# Reading a nanobody interface on a bacterial pyrimidine/purine nucleoside phosphorylase

The target, a bacterial pyrimidine/purine nucleoside phosphorylase: MSEPTSTYANVTLDPRANVYFDGKCVSHNFHLADGTRKSAGVILPATLNFGTVAPEVMELHSGACRVRLAGGEDWTSYGAGDSFSVPGDSSFDIEVTEAVSYVCHYG

The starting nanobody (VHH): DVQLQASGGGSVQAGGSLRLSCVASQNLNKFSNIGWYRQVPGSQRERVALIQGYTTEYAGSVEGRFTISRDNAKNSIYLQMNNLKPEDSAVYYCRALGSSSYWGQGTQVTVSS

Predicted structure:
């Protein structure tokens, strides 16, 4: 496996869920000991547009989707073990066909 | 289609406070990001404050003075602006990002020294 992430230990988890798109995307923020914020979440089958402030890396752990970045016309397929990067102050379209589990890395 | 109505601007002396409001025509949970931007004539719009779920982010120039909040029952987003400075004078716009980017009409804030 090229992605060795298995678990996150000793994090501060916010138990309040972020609910987006009428429940199609649900996530929780958590912080590493050094204060680094990440989120872990699920996107259910849907086609959605997400905006970014900071640059993001979307690390996928399950499911199937395709993604089209703002300014582009091409869709790229992703699944478990894949990741994709989105610039800050941008957006991406995501078409989910099998519910996606992810970790989002900011910055 | 999404419509955003911003209000609450006005004139205030430095050190004063204003509260901006933005009412959305749809439930705020339909958006991934909601926030406030401002623009001085001749410049690009700059991000002032953002709310994404329970996470808020602020421009460094306003951190500690401005507070963004939302009231889902009223489909409203607020910007409480305290300790205003002349540099805060601008047209303020609310923004919602969902299936596309939606902008409200601006509301003018003028801070006199």
């Amino acid at each position: 496996m090229s992605e060795p992430t298995s678990t996150y230990a000793n994090v501060t988890l916010d138990p309040r869920a972020n609910v987006y798109f009428d429940g199609k995307c649900v996530s929780h923020n958590f912080h590493l000991a050094d204060g680094t914020r990440k989120s872990a979440g699920v996107i259910l089958p849907a086609t959605l547009n997400f905006g970014t402030v900071a640059p993001e890396v979307m690390e996928l752990h399950s499911g199937a989707c395709r993604v089209r970045l703002a300014g582009g016309e091409d869709w790229t397929s992703y699944g478990a073990g894949d990741s994709f990067s989105v610039p800050g102050d941008s957006s991406f379209d995501i078409e989910v066909t099998e519910a996606v589990s992810y970790v989002c890395h900011y910055g | 289609d999404v419509q955003l109505q911003a209000s609450g601007g006005g004139s205030v002396q430095a050190g004063g406070s204003l509260r901006l409001s933005c009412v959305a025509s749809q439930n705020l949970n339909k958006f991934s990001n909601i926030g406030w931007y401002r623009q001085v004539p001749g410049s690009q719009r700059e991000r002032v404050a953002l709310i994404q779920g329970y996470t808020t982010e602020y421009a460094g120039s306003v951190e500690g003075r401005f507070t963004i909040s939302r009231d889902n029952a009223k489909n409203s987003i607020y910007l409480q602006m305290n300790n205003l400075k002349p540099e805060d004078s601008a047209v303020y716009y609310c923004r919602a990002l969902g299936s596309s980017s939606y902008w409200g009409q601006g509301t003018q804030v003028t801070v006199s020294s």

The target site is mostly β-strand. It offers aromatic rings (Tyr20, Phe21, Phe50), accessible backbone at Gly51, acidic groups (Asp22, Glu56, Asp89) and basic ones (Arg16, Arg37). Numbering is sequential along each chain and follows no antibody scheme. Every structure here is predicted, and every binding verdict is computed from those structures rather than measured. Each variant is compared with the parent sequence, meaning the best design so far.

## CDR2 and its neighbouring loops

The first variant combines Tyr54Val in CDR2 with Ser99Asn in CDR3, and it is a better predicted binder. The starting nanobody has no reliable placement, but this one docks: Val54 rests against target Arg16 and hydrogen-bonds through its backbone to Asn18, while Asn99 makes a backbone hydrogen bond to target Asn49. Either mutation could be responsible, and both carry forward.

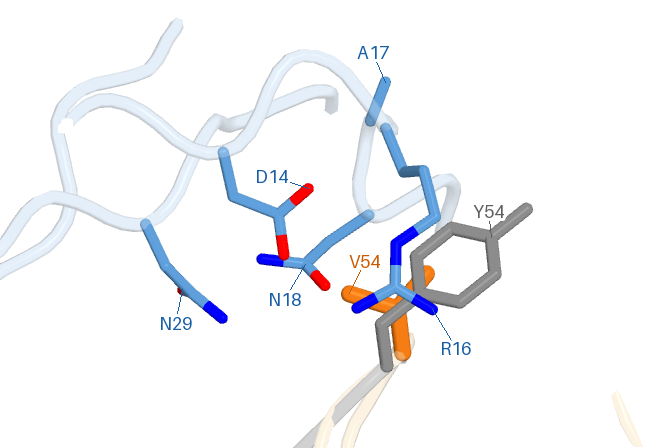
Tyr54Val near target Arg16 and Asn18, with the old side chain gray, the new one orange and target residues blue. Here and below, any dashes link polar atoms that lie close in one sampled model; a bond that most other predictions lack is treated as absent in the text.

With Phe31Asp in CDR1 plus Val54Ile and Thr55Arg, computed binding goes down sharply. In the parent sequence, Phe31 has no steady contact, Val54 meets target Arg16, and Thr55 hydrogen-bonds to target Asn29. Extra bulk and positive charge may suit this basic patch poorly, though the variant has no dependable pose to check.

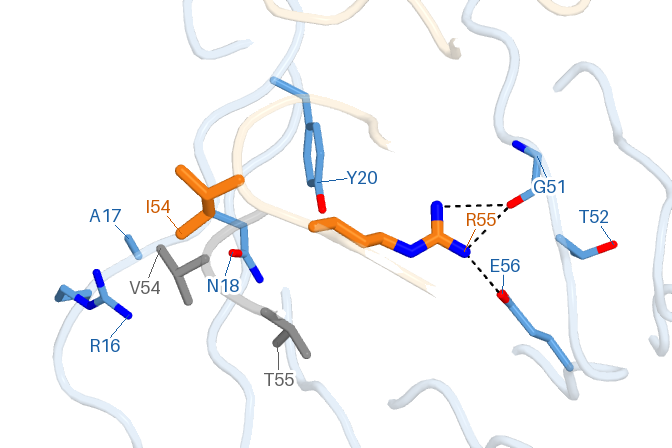
Val54Ile and Thr55Arg, with target Arg16, Asn18, Tyr20 and Glu56.

Gln52Arg with Leu97Val scores below the parent sequence. Gln52 only grazes the target around Tyr20 and Glu56, while Leu97 in CDR3 lies against target Gly51 and Thr52. The variant cannot be placed with confidence, so the contacts do not show which mutation costs more.

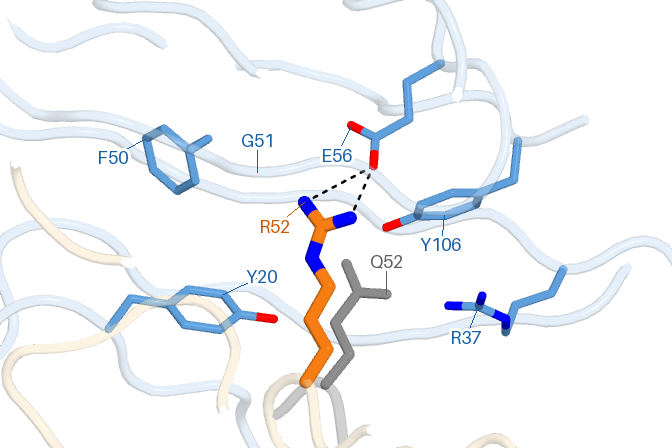
Gln52Arg among target Tyr20, Arg37, Glu56 and Tyr106.

Thr55Lys and the reversion Asn99Ser give a poorer predicted binder. Lys55 gives up the hydrogen bond to target Asn29 and lies against target Arg37, where the like charges probably repel. Ser99 only brushes target Asn49, without the earlier backbone hydrogen bond.

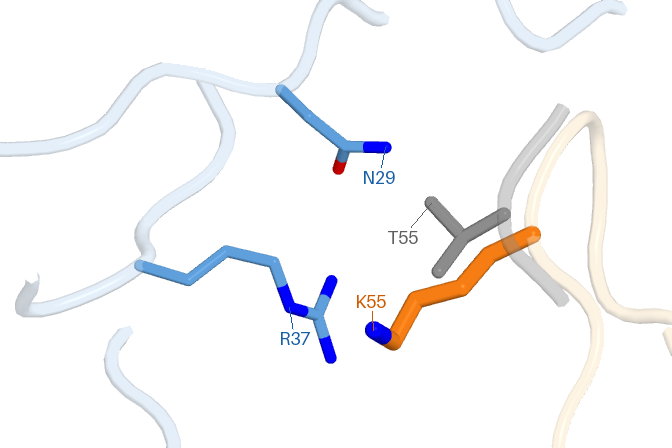
Thr55Lys beside target Asn29 and Arg37.

A variant carrying Val54Arg and Gly98Ser is predicted to bind far more weakly. No reliable pose emerges. Arginine replaces a valine that sits against target Arg16, so repulsion is a reasonable guess, but adding a side chain at Gly98, close to target Asn49 and Ser91, could also matter.

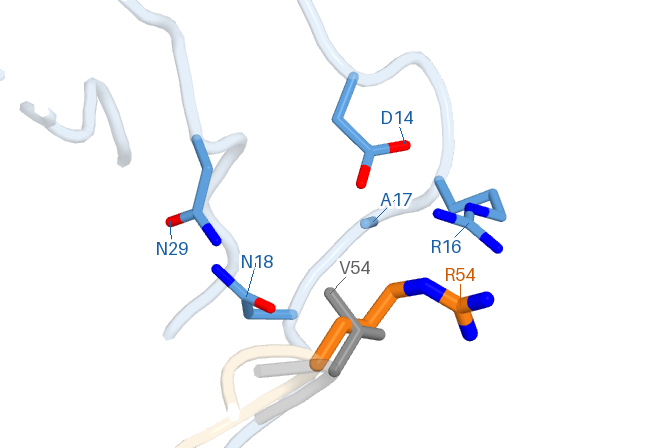
Val54Arg with target Asp14, Arg16 and Asn18.

## CDR1 and the surface around target Gly51

Ser32Asp is paired with Gln52Arg, and computed binding goes up substantially. Asp32 keeps serine's contact with target Phe50 and its hydrogen bond to the Gly51 backbone, and also reaches target Tyr20 and Phe21. Where glutamine hardly engaged, Arg52 lies against target Tyr20, hydrogen-bonds to the Gly51 backbone and forms a salt bridge with Glu56. Binder Gly98 gains a backbone hydrogen bond to target Ser91.

Arginine's length and charge appear to suit this spot, yet it fared poorly alongside Leu97Val, so the credit belongs to the pair. Both join the parent sequence.

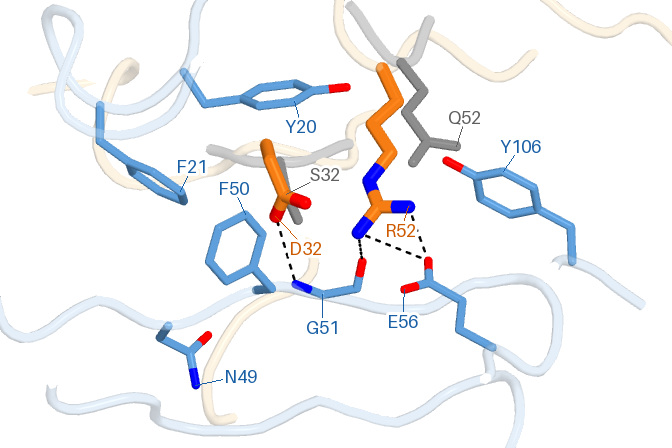
Ser32Asp and Gln52Arg with target Tyr20, Phe21, Phe50, Gly51 and Glu56.

Lys30Ser plus Leu97Val is a poorer predicted binder. Binder position 30 skims the target with either side chain. The shorter Val97, however, loses leucine's hold on target Gly51, Thr52 and Val53. CDR1 also rearranges: its Asn29 gains backbone bonds to target Phe21 and Asp22, while its Asn33 loses a bond to target Gly51.

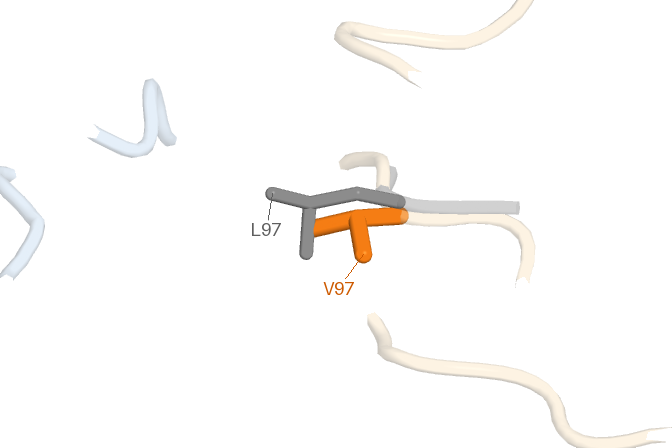
Leu97Val, with the old binder overlaid on the new pose and no target residue near enough to draw.

Asn29Asp and Asn33Tyr, both in CDR1, score far below the parent sequence. Binder Asn29 had hydrogen-bonded to target Asp22; aspartate loses that bond and may be repelled. Tyr33 covers target Gly51 through Val53 but lacks asparagine's bond to the Gly51 backbone. The salt bridge from binder Arg95 to target Asp89 disappears too.

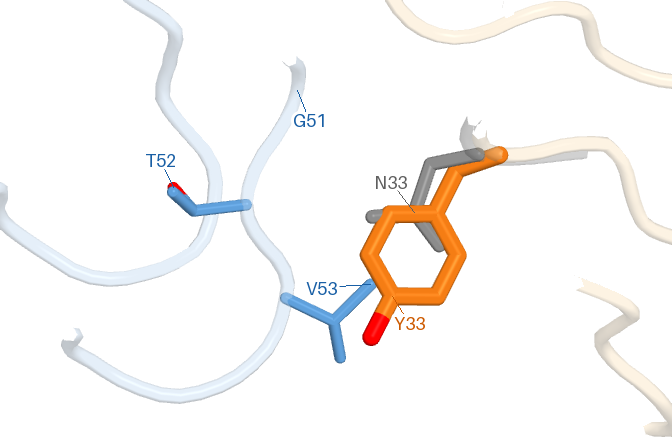
Asn33Tyr beside target Gly51, Thr52 and Val53.

Computed binding drops steeply with Asn29Thr and Arg95Lys. Thr29 still hydrogen-bonds to target Asp22 and adds backbone pairing, which makes the CDR3 mutation the likelier culprit. Lys95 keeps the charge but loses the salt bridge to target Asp89, perhaps for lack of reach. Binder Arg47 takes up that bridge, while Arg52 slips off target Tyr20.

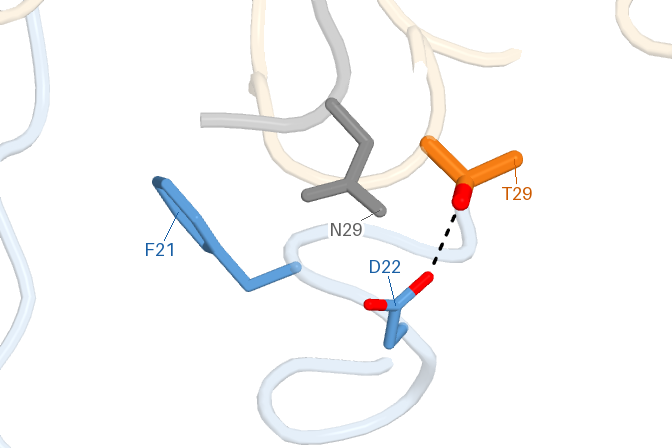
Asn29Thr next to target Phe21 and Asp22.

Arg52Val with Gly53Tyr makes a much poorer predicted binder, with no trustworthy placement. Valine cannot reproduce arginine's salt bridge to target Glu56 or its side-chain hydrogen bonding. Tyrosine may also be crowded where glycine sat lightly against target Asn18 and Tyr20.

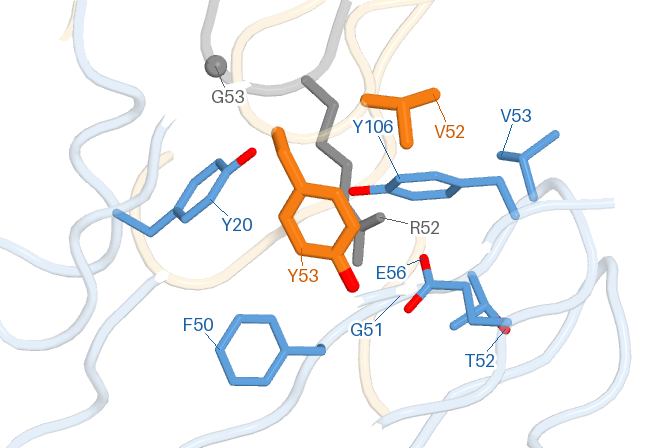
Arg52Val and Gly53Tyr overlaid on the earlier design's pose, with target Tyr20, Gly51 and Glu56.

Asp32Asn and Thr55Ile together are predicted to bind much more weakly. Asn32 retains aspartate's contacts, so these reveal no cost of removing the charge. Ile55 still touches target Asn29 but has no hydroxyl to bond with it, and binder Arg52 loses its bond to target Gly51. These modest changes only partly explain so large a drop.

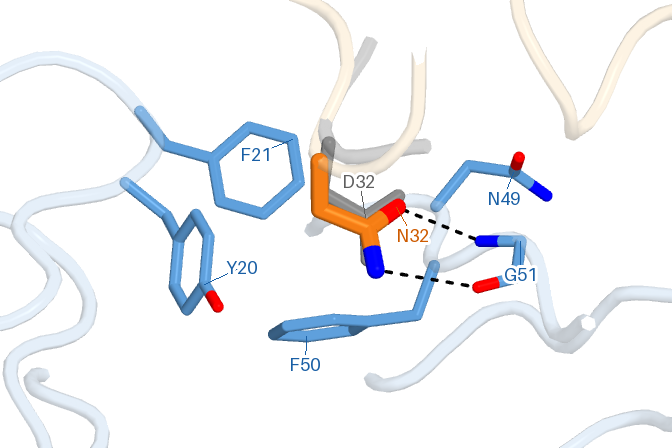
Asp32Asn among target Tyr20, Phe21, Phe50 and Gly51.

The triple mutation Asn33Glu, Gly53Lys and Asn99Lys scores far below the parent sequence. It puts a long, charged side chain in each CDR, replacing residues that bond to target Gly51, skim Tyr20 and bond to Asn49, respectively. The docking becomes uncertain, and the effects cannot be separated.

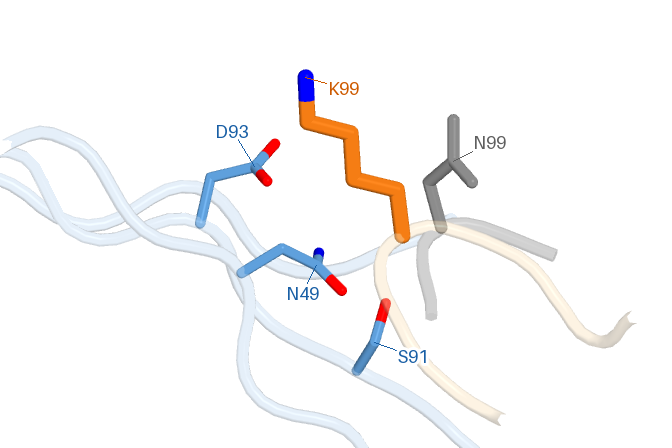
Asn99Lys overlaid on the earlier design's pose, near target Asn49, Ser91 and Asp93.

## CDR3 and the surface around target Val53 and Ser91

Thr55Asp with Gly98Tyr sends computed binding far down. Asp55 looks well suited, keeping the bond to target Asn29 and adding a salt bridge to Arg37. Tyr98, though, leans on target Asn49 and loses glycine's backbone bond to Ser91, while binder Asn99 loses its bond to Asn49. The ring may disturb CDR3 by more than a salt bridge can repay.

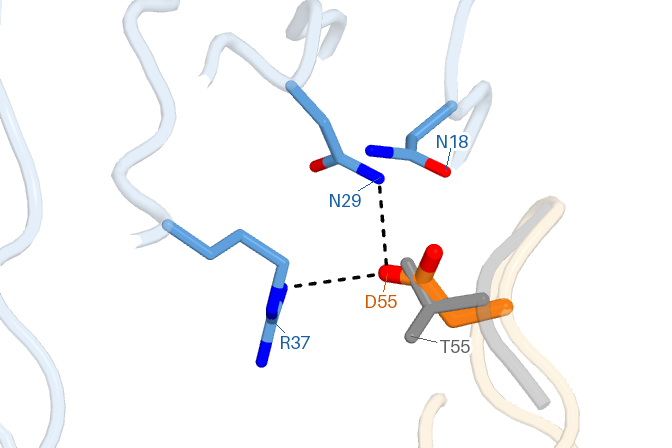
Thr55Asp with target Asn18, Asn29 and Arg37.

Asn33Thr plus Leu50Val is a far poorer predicted binder. Thr33 makes no lasting contact, forfeiting the bond to target Gly51, and Val50 in CDR2 scarcely reaches target Val53, where leucine had rested. Binder Leu97 also comes away from target Thr52 and Val53. These β-branched replacements seem too short to cover the patch.

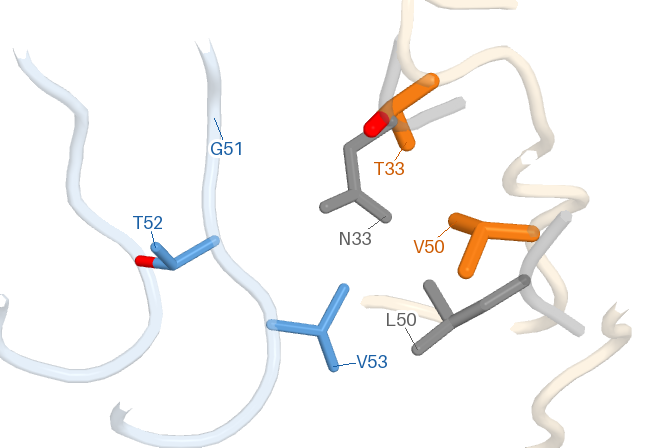
Asn33Thr and Leu50Val by target Gly51, Thr52 and Val53.

With Leu97Phe and Gly98Met, the nanobody is predicted to bind far more weakly. Phe97 makes only glancing contact in place of leucine's fit along target Gly51 through Val53, and Met98 loses the bond to target Ser91. CDR1 shifts as well, gaining a salt bridge from Lys30 to target Asp22 but losing Asn33's bond to target Gly51. The larger pair probably fits poorly.

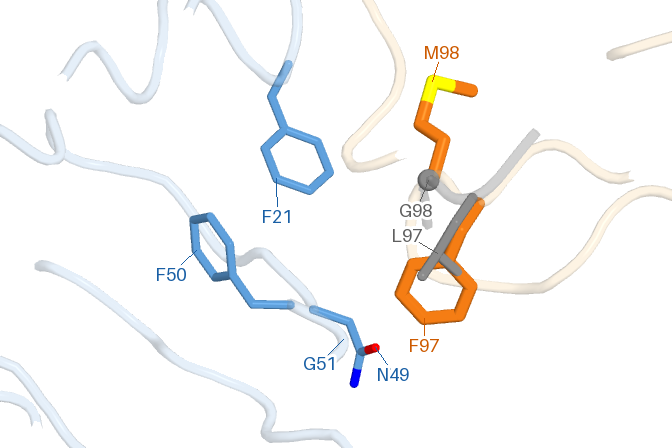
Leu97Phe and Gly98Met, with the old binder overlaid on the new pose, near target Asn49, Phe50 and Gly51.

Leu97Val, Gly98Thr and Ser100Pro together score above the parent sequence. This time Val97 holds on to target Gly51, Thr52 and Val53. Thr98, small and carrying a hydroxyl, hydrogen-bonds to target Asn49 and Ser91. Binder Asn99 trades its bond to target Asn49 for one to Ser90 and also touches Ala70, although binder Asn33 loses some packing.

Pro100, like the serine before it, has no steady contact, but it may stiffen the loop. Valine's earlier showings at position 97 suggest that it depends on its new neighbours. All three mutations are kept.

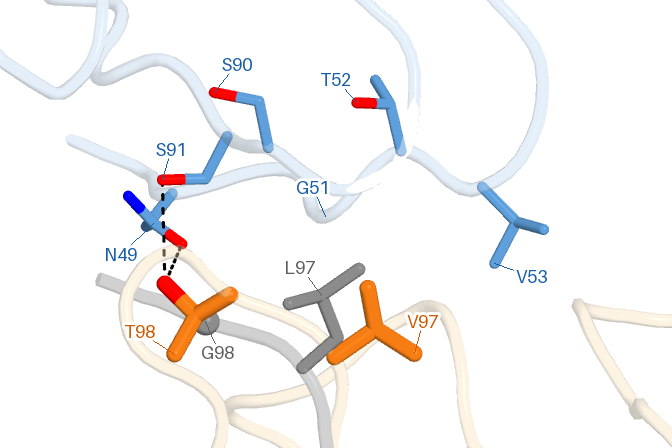
Leu97Val and Gly98Thr with target Asn49, Gly51, Val53 and Ser91.

Val54Arg with Asn99Gly yields a much poorer predicted binder. The nanobody docks differently: Arg54 loses valine's contacts with target Arg16 and Asn18, and Gly99 leaves target Ala70, Ser90 and Ser91 to pair with the Gly51 backbone. Repulsion from target Arg16 would fit both Val54Arg variants, though neither tests it alone.

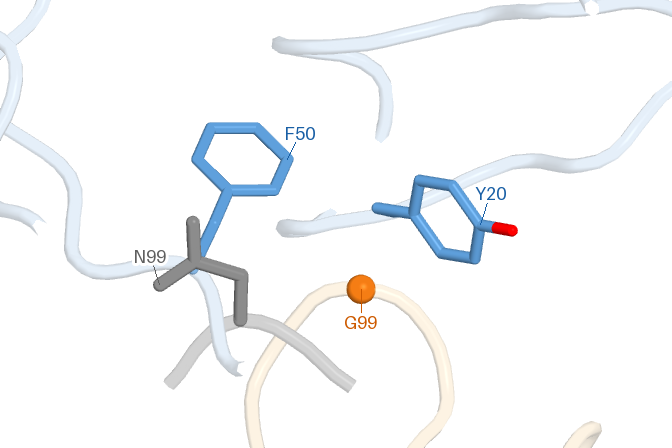
Asn99Gly, with the old binder overlaid on the new pose, near target Tyr20 and Phe50.

## The whole interface

The best design carries Ser32Asp, Gln52Arg, Tyr54Val, Leu97Val, Gly98Thr, Ser99Asn and Ser100Pro. It is predicted to bind far more tightly than the starting nanobody, with a confidently modelled interface.

Its sequence: DVQLQASGGGSVQAGGSLRLSCVASQNLNKFDNIGWYRQVPGSQRERVALIRGVTTEYAGSVEGRFTISRDNAKNSIYLQMNNLKPEDSAVYYCRAVTNPSYWGQGTQVTVSS

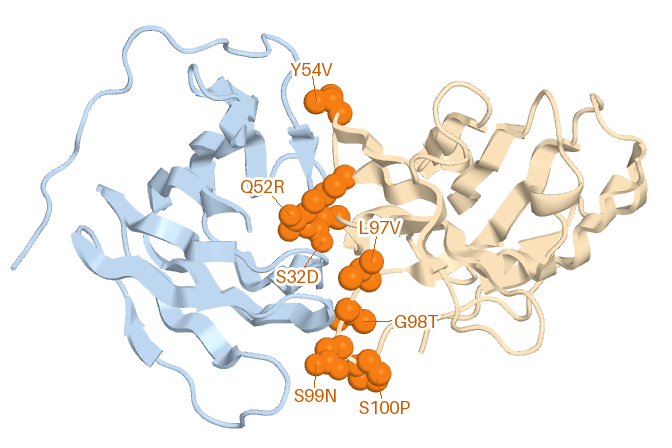
The final complex, with the target pale blue, the binder pale orange and side chains that differ from the start as orange spheres.

Because mutations always came in groups, preferences at single positions remain inferences. At the centre, the predictions favor binder Asp32, Asn33 and Arg52, all hydrogen-bonding to the target's Gly51 backbone. Asp32 and Arg52 also lie against the target's aromatic rings, and Arg52 pairs with its Glu56.

In CDR2, they favor Leu50 against target Val53, a compact Val54 against target Arg16, and a small hydrogen-bonding Thr55 facing target Asn29. The unmutated Glu57 pairs with target Arg37. Near the target's acidic groups, they favor a neutral hydrogen-bond donor at binder position 29 for Asp22 and arginine at 95 for Asp89. The rest of CDR3 does best with an aliphatic residue at 97 and small polar residues at 98 and 99, accompanied by Pro100.

The predictions disfavor variants with positive charge at binder positions 54 or 55, bulky side chains at 53 or 98, an aromatic ring at 97, or a replacement for Asn33. They also argue against gaining a peripheral salt bridge at the expense of the hydrogen bonds and packing around target Gly51 and Ser91.